# Minibinder mutations against a transcriptional regulatory protein

Target, a transcriptional regulatory protein: MIKVLIVDDDFMVAKVHAGFIQRTAGFTVVGAAHTGAQAVADTERLQPDLVLLDIHLPDINGLDLMHRLRAVAPELDVLVISAAREVETVRKALRGGIVHYLIKPFSQTDLQERLEHYRNAYQGLEQAKDGADQSDVNRVFGLDRTERPLPKGCSVETLKLVETALHATSSDLSAAELAEQLGTSRVSARRYLEYLHDEGTLDVRLKYGVGRPERRYVLKGR

Starting binder: MSVKEELKETKKVAKKLMKLYKEKYGDPNFAEMIDFLNLLPEDDYEELFDFFEDFADYMEEKLKKVDDEELKKVFKELEKKFHEWAKALSQ

Backbone model:
Amino acid sequence: MIKVLIVDDDFMVAKVHAGFIQRTAGFTVVGAAHTGAQAVADTERLQPDLVLLDIHLPDINGLDLMHRLRAVAPELDVLVISAAREVETVRKALRGGIVHYLIKPFSQTDLQERLEHYRNAYQGLEQAKDGADQSDVNRVFGLDRTERPLPKGCSVETLKLVETALHATSSDLSAAELAEQLGTSRVSARRYLEYLHDEGTLDVRLKYGVGRPERRYVLKGR
Amino acid sequence: MSVKEELKETKKVAKKLMKLYKEKYGDPNFAEMIDFLNLLPEDDYEELFDFFEDFADYMEEKLKKVDDEELKKVFKELEKKFHEWAKALSQ
Repeated sequence: MIKVLIVDDDFMVAKVHAGFIQRTAGFTVVGAAHTGAQAVADTERLQPDLVLLDIHLPDINGLDLMHRLRAVAPELDVLVISAAREVETVRKALRGGIVHYLIKPFSQTDLQERLEHYRNAYQGLEQAKDGADQSDVNRVFGLDRTERPLPKGCSVETLKLVETALHATSSDLSAAELAEQLGTSRVSARRYLEYLHDEGTLDVRLKYGVGRPERRYVLKGR
Repeated sequence: MSVKEELKETKKVAKKLMKLYKEKYGDPNFAEMIDFLNLLPEDDYEELFDFFEDFADYMEEKLKKVDDEELKKVFKELEKKFHEWAKALSQ
């Protein structure tokens, strides 16, 4: 199972690419980083095999980021995603080292074919290692699912505030209500609530009002 | 009226919004989003709900940067269709 870290400052694009990768045999997404600094930290902690890298990040040039990523993970492979107008930048990166690339716009099939090509080369290396071991069995049974990394812009301090807000109410909260209480964006608040829901701390209900439907989060056991 | 029919209408409006935005302001990444939306199984209600919730937030941010009444009208239509589909799911 090839572990992929997505590095892209656009959260919707990262979500879409994660969805494509999760539906490609032999691959799993271990996280998404939205800045270069986060990508370096996540690479060190999560030890991905492959990074899907958008070269446009808010804090660092993507090519400079590749050097920093390889400093903390020398065996890391990188698939660079770039716009067509950046072809010379991609060509320079290819001559400076081994980099796989994919030019925007691309279909799900284009990404899948590139990943399959990478997997075939990767499987050749794995076959040279010999034999299954206990870690292969554990991967098959999914025994490494204990904790999730926090989403971009999330902190342990803010998570504690979210938990406090949930305990302070006798009812449920929406992401909009939590965002107002914490002074965060609605998207950020939702990410904390979804993290707690996925962890098993919260139950979710749908509620209908004016405009978009709302998810209502409540502490499990209430 | 069915969950499947309401989903189909919600997808249609989401694609309409993306196509209209592309025509007026360019296509930053909508081709991949359309492919992903078409990839999702129609009975994977949680993933579809997550997509529309995140997509609505995403488009709301983009629409704040432009003052376009036609796009705002289609966005309101998306919100209405998403609401109707979510209501059908709860039945």

All structures and outcomes below were predicted by a structural model, and none was verified by measurement.

## Round 1: Glu53Ser

Glu53, on binder helix 3, had no stable contact with the target. The model suggested that Glu53Ser left recognition about the same, and the starting design remained the baseline. Serine made no lasting contact either, which probably explains the indifference.

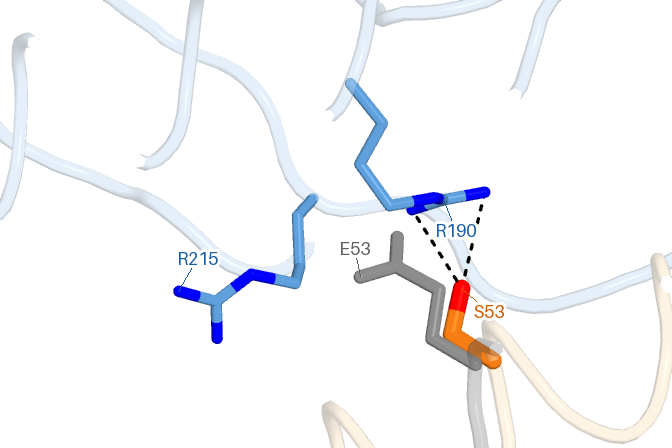
Glu53Ser with target Arg190 and Arg215, showing the old side chain in gray, the new one in orange and target residues in blue. Throughout, dashed lines are the polar contacts of just the one model drawn; the description keeps to bonds found in a majority of the models.

## Round 2: Phe36Leu and Phe82Ile

Binder Phe36, on helix 2, rested against target Val16, Gly19 and Phe20, while binder Phe82, on helix 4, had no consistent partner. The predicted affinity with Phe36Leu and Phe82Ile trailed far behind the baseline's, and both were dropped. The variant could not be placed reliably on the target. Leucine may have filled the hydrophobic patch poorly, but neither mutation was tested alone.

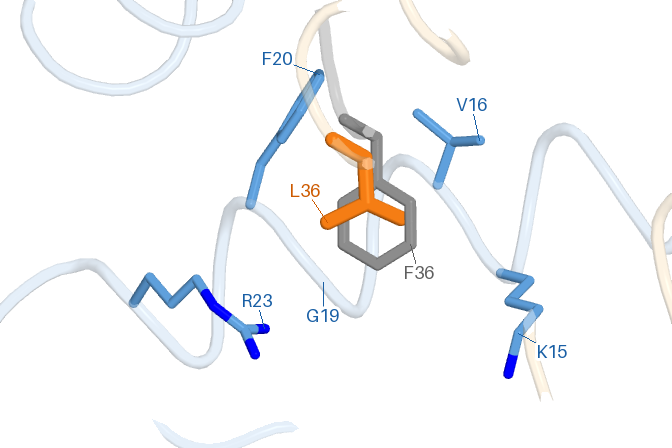
Phe36Leu with target Val16, Gly19 and Phe20.

## Round 3: Glu53Gln

Binder Glu53, still without a regular target partner, became its neutral amide counterpart. With Glu53Gln installed, the binder was expected to prove roughly equivalent, so the baseline stood. Glutamine also stayed clear of the target. Binder Asp35 lost its hydrogen bond to the backbone of target Gln108, apparently at little cost.

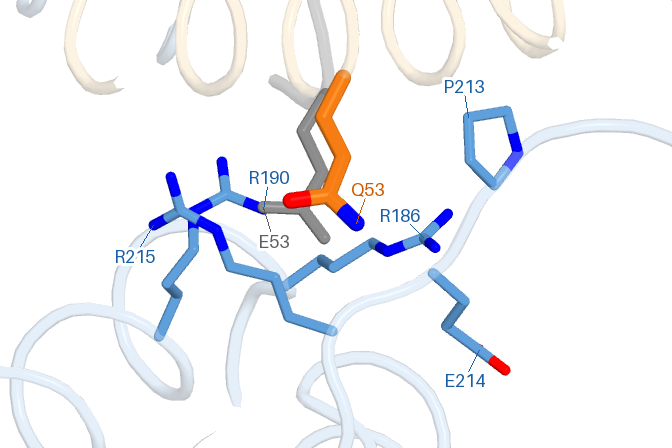
Glu53Gln with target Arg186, Arg190 and Arg215.

## Round 4: Glu79Phe

Glu79, on binder helix 4, made no persistent target contact. Modelling indicated that Glu79Phe had little effect on recognition, and it was not kept. The ring found no partner, so the added hydrophobic surface likely went unused. Elsewhere, binder Asp54 gained contact with target Phe11.

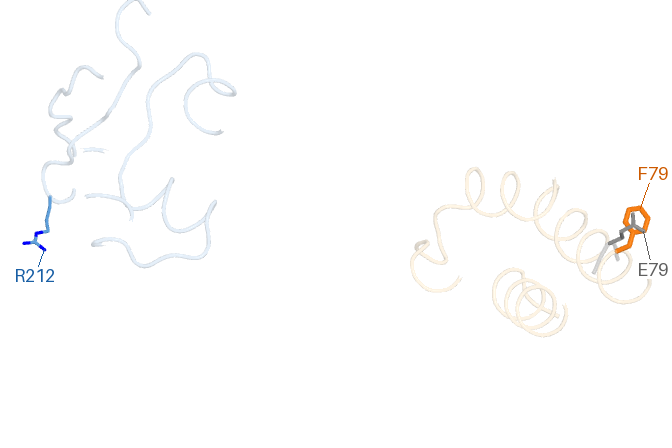
Glu79Phe with target Arg212.

## Round 5: Glu32Tyr

Glu32, on binder helix 2, lay against target Phe106. The computed affinity conferred by Glu32Tyr exceeded that of the baseline, and the mutation was carried forward.

Tyrosine kept the contact with target Phe106, added Val16, His17 and Phe20, and hydrogen-bonded to His17, although binder Asn29 lost touch with target Val13. An aromatic ring with a polar tip probably suited this largely hydrophobic surface better than a carboxylate, which is costly to bury.

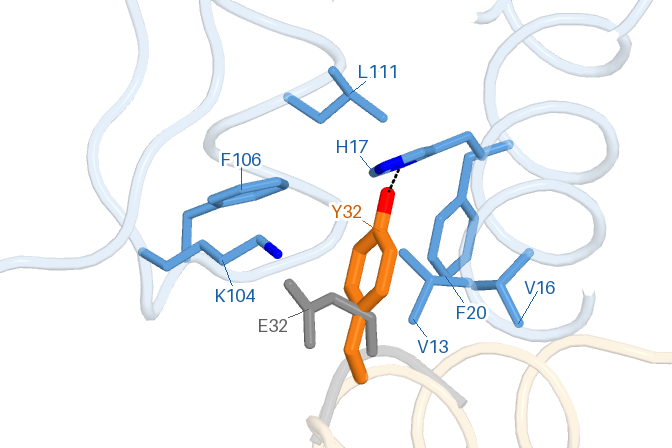
Glu32Tyr with target Val16, His17, Phe20 and Phe106.

## Round 6: Asp35Ser and Asp54Glu

Binder Asp35, on helix 2, grazed target Phe20, Ser107 and Gln108. Binder Asp54, on helix 3, leaned on target Lys15 and formed salt bridges with it and Arg190. With Asp35Ser and Asp54Glu installed, the binder was predicted to be inferior, and neither was kept.

Ser35 only brushed target Phe20, and Glu54 held target Lys15 but lost Arg190. Binder Asn29 regained target Val13. The missing salt bridge or the shorter reach at position 35 could each account for the decline.

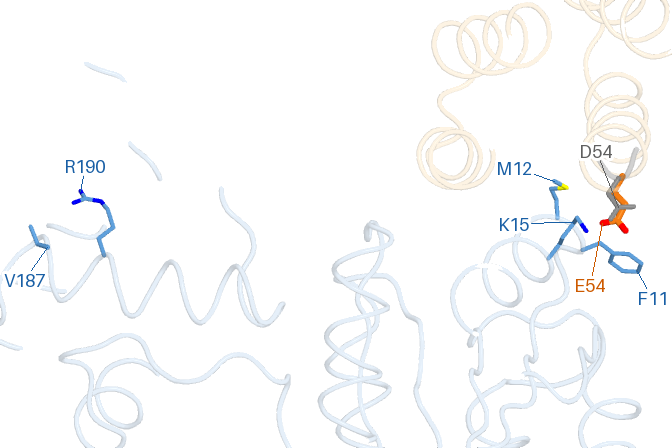
Asp54Glu with target Lys15 and Arg190.

## Round 7: Phe55Gln

Phe55, on binder helix 3, sat against target Met12. The model suggested that Phe55Gln hindered recognition, so phenylalanine stayed. Glutamine still touched Met12, while binder Asn29 picked up target Val13 and binder Asp54 picked up target Phe11 and Met12. Despite those additions, a polar amide was probably a poorer neighbor for methionine than an aromatic ring.

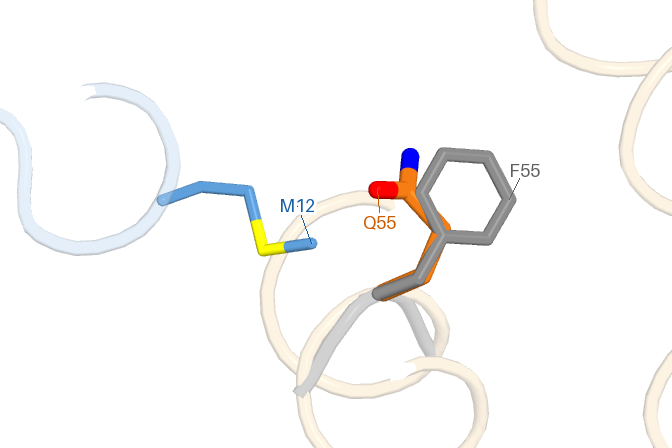
Phe55Gln with target Met12, the old binder superimposed on the new pose.

## Round 8: Phe36Met and Phe82Leu

In this baseline, binder Phe36 contacted target Val16, Gly19, Phe20 and Arg23, and binder Phe82 now met target Arg212 and Pro213. The modelled affinity with Phe36Met and Phe82Leu fell far below the baseline's, and the pair was discarded. No dependable binding arrangement emerged. Both replacements were hydrophobic, suggesting that ring shape or size mattered at one position or both.

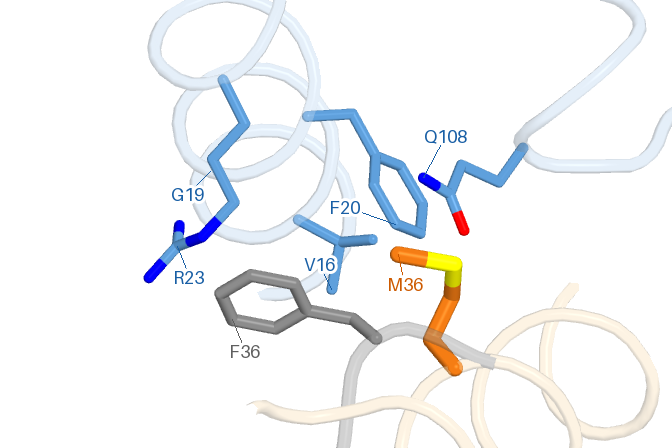
Phe36Met, overlaid on the earlier design's pose, with target Val16, Gly19, Phe20 and Arg23.

## Round 9: Phe49Leu

Phe49, on binder helix 3, touched target Leu206, Pro213 and Arg215. With Phe49Leu in place, the design was expected to bind about equally well, and the baseline was retained. Leucine maintained none of those contacts, which implied that they contributed little.

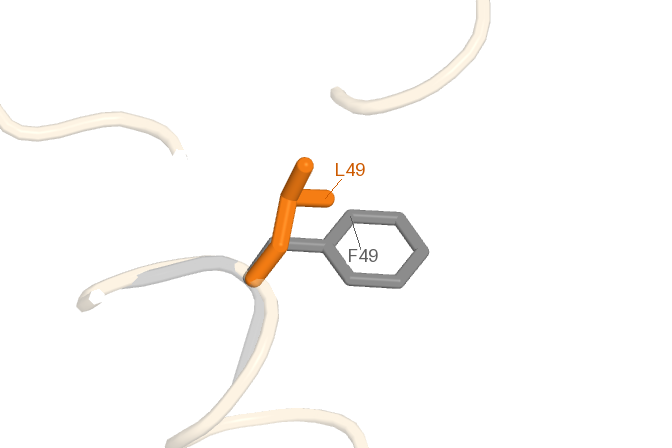
Phe49Leu, with the old binder superimposed on the new pose.

## Round 10: Phe55Val

Binder Phe55, the neighbor of target Met12, became a small branched residue. The model indicated that Phe55Val severely hindered recognition, and it was rejected.

Valine still reached Met12, but binder Met33 lost target Val16 and binder Tyr58 lost target Phe11. Together with the glutamine result, this suggested that the position needed both bulk and hydrophobicity. Valine's low helix propensity may have added to the cost.

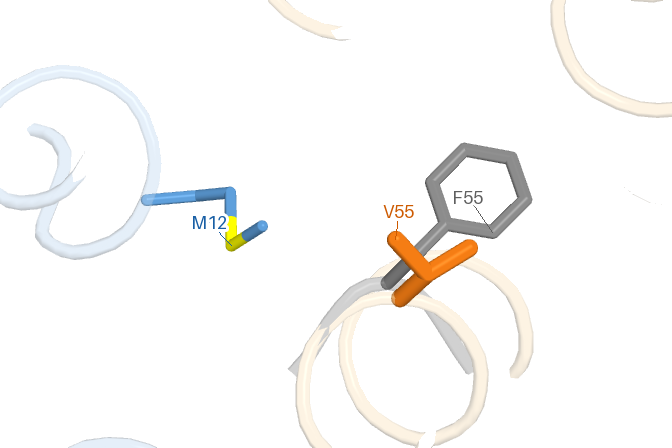
Phe55Val with target Met12.

## Round 11: Asp35Glu and Ser90Glu

Binder Asp35 made only glancing contact with target Phe20, Ser107 and Gln108, and binder Ser90, on helix 4, touched target Tyr208. The predicted affinity conferred by Asp35Glu and Ser90Glu surpassed the baseline's, and both were adopted.

Glu35 settled against target Ser107 and hydrogen-bonded to the backbone of target Gln108. Glu90 contacted target Leu206 and Tyr208, with a hydrogen bond to the latter. Longer side chains plausibly brought these partners within reach, though the contribution of each was unresolved.

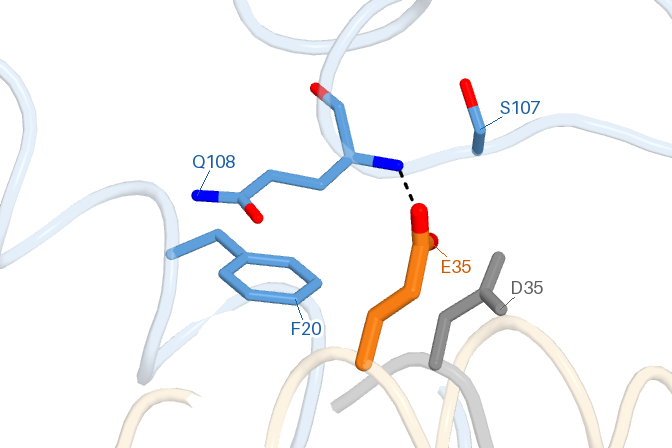
Asp35Glu with target Phe20, Ser107 and Gln108.

## Round 12: Asp50Ser

Asp50, on binder helix 3, formed salt bridges with target Lys15 and Arg190 and lay against the arginine. With Asp50Ser installed, the binder was predicted to be comparable, and the baseline did not change. Serine hydrogen-bonded to Lys15, while binder Glu53 gained salt bridges to target Arg190 and Arg215. The neighboring acid may thus have compensated for the lost charge.

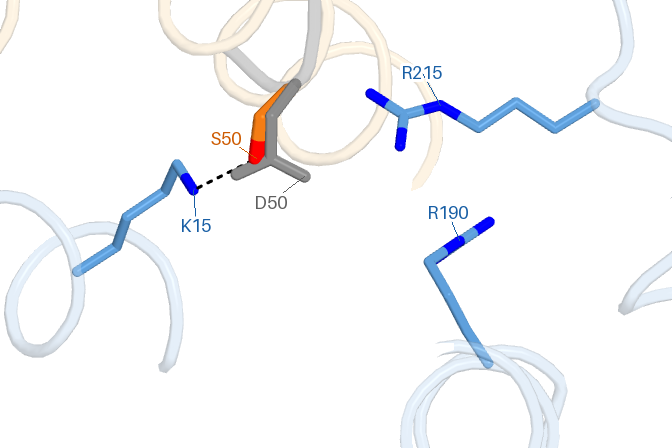
Asp50Ser with target Lys15, Arg190 and Arg215.

## Round 13: Ala56Gln

Ala56, on binder helix 3, was tucked against target Arg212. Modelling suggested that Ala56Gln impaired recognition, so alanine remained. Glutamine made no sustained target contact, perhaps because the longer side chain did not fit where a methyl group had let the arginine approach.

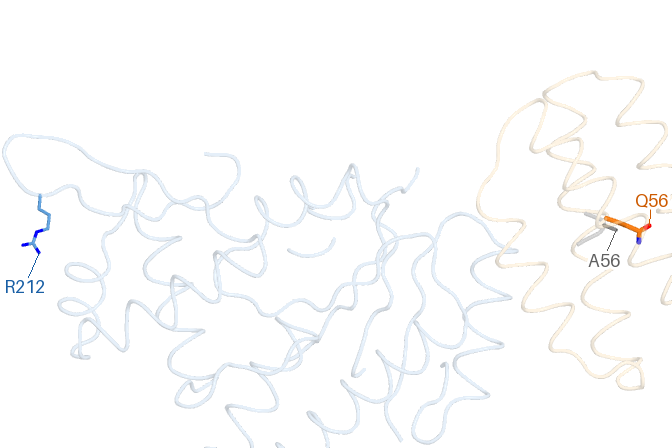
Ala56Gln with target Arg212.

## Round 14: Phe36Gln and Tyr58Gly

Binder Phe36 covered target Val16, Gly19 and Phe20. Binder Tyr58, on helix 3, contacted target Asp10, Phe11 and Met12 and hydrogen-bonded to Asp10. The computed affinity with Phe36Gln and Tyr58Gly lagged far behind the baseline's, and both were set aside.

The model found no convincing placement for this variant. Removing two rings probably stripped away hydrophobic packing, and glycine may have loosened its helix, but the effects could not be separated.

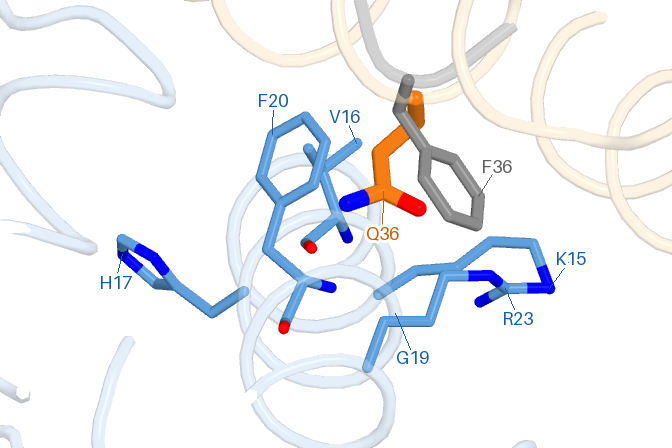
Phe36Gln, overlaid on the earlier design's pose, with target Val16, Gly19 and Phe20.

## Round 15: Leu89Ala

Leu89, on binder helix 4, had no regular contact with the target. With Leu89Ala installed, the binder was expected to prove superior, and it became the baseline. Alanine also lacked a target partner, and binder Asp50 lost its salt bridge to target Lys15. The contacts did not explain the gain.

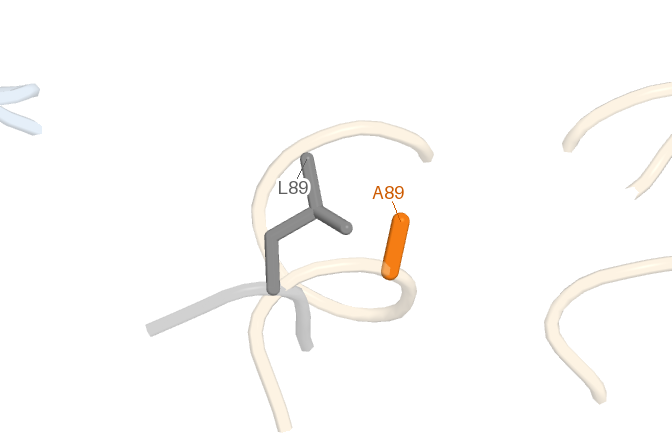
Close-up of Leu89Ala on the binder.

## Round 16: His83Asn

His83, on binder helix 4, rested on target Tyr208 and hydrogen-bonded to the backbone of target Gly211. The model suggested that His83Asn weakened recognition, and histidine was retained.

Asparagine touched target Tyr208, Arg212 and Pro213, and its hydrogen bond went to the backbone of target Gly209 instead. The histidine ring and its original hydrogen bond may have matched this loop better.

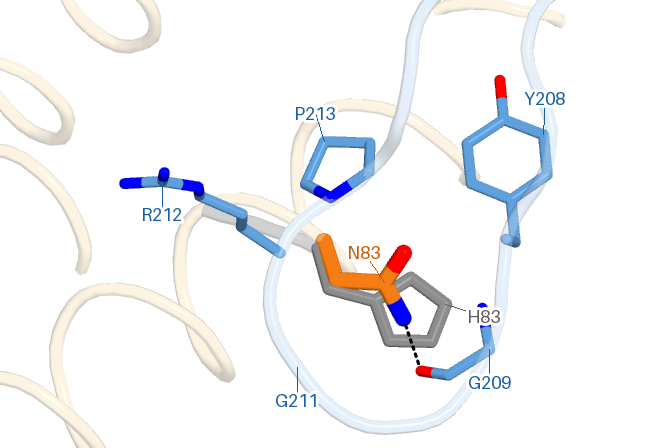
His83Asn with target Tyr208, Gly209, Gly211, Arg212 and Pro213.

## Final design: Glu32Tyr, Asp35Glu, Leu89Ala and Ser90Glu

The best design came from round 15. It was predicted to bind far better than the starting binder, with a confidently modelled interface.

Final binder: MSVKEELKETKKVAKKLMKLYKEKYGDPNFAYMIEFLNLLPEDDYEELFDFFEDFADYMEEKLKKVDDEELKKVFKELEKKFHEWAKAAEQ

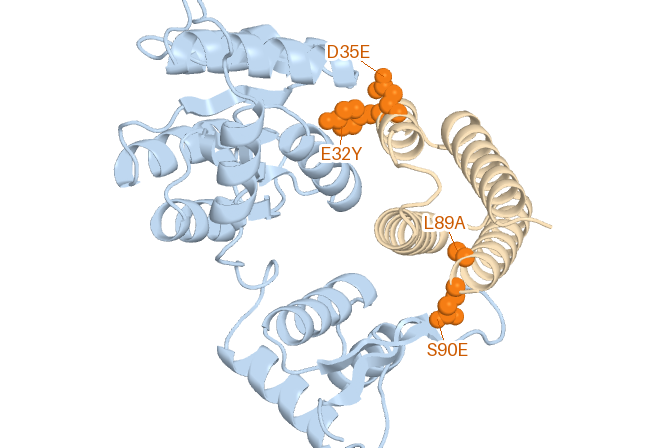
The final complex, with the target in pale blue, the binder in pale orange and side chains that differ from the start as orange spheres.

## What the predictions favored

The predictions favored large aromatic side chains against the target's hydrophobic surface from Phe11 to Phe20. Binder Tyr32 and Phe36 covered target Val16 and Phe20, while binder Phe55 and Tyr58 met target Met12. Single mutations supported positions 32 and 55, whereas positions 36 and 58 changed only in paired mutations.

Along the target loop from Tyr208 to Pro213, the model preferred a binder with a small Ala56 and with His83, and possibly Phe82. Binder Glu35 and Glu90 were favored as a pair, hydrogen-bonding to target Gln108 and Tyr208 respectively. Binder Ala89 was preferred to leucine for no evident interface reason.

Acidic binder residues at 50, 53, 54, 57, 60 and 79 faced target Lys15, Arg186, Arg190, Arg212 and Arg215 in the final model. Positions 50, 53 and 79 tolerated substitution, though the last two were tested before they had target partners. The ring of binder Phe49 also appeared dispensable.

The predictions argued against smaller or polar residues at binder position 55, glutamine at 56, asparagine at 83, combining Ser35 with Glu54, and replacing Phe36 together with Phe82 or Tyr58.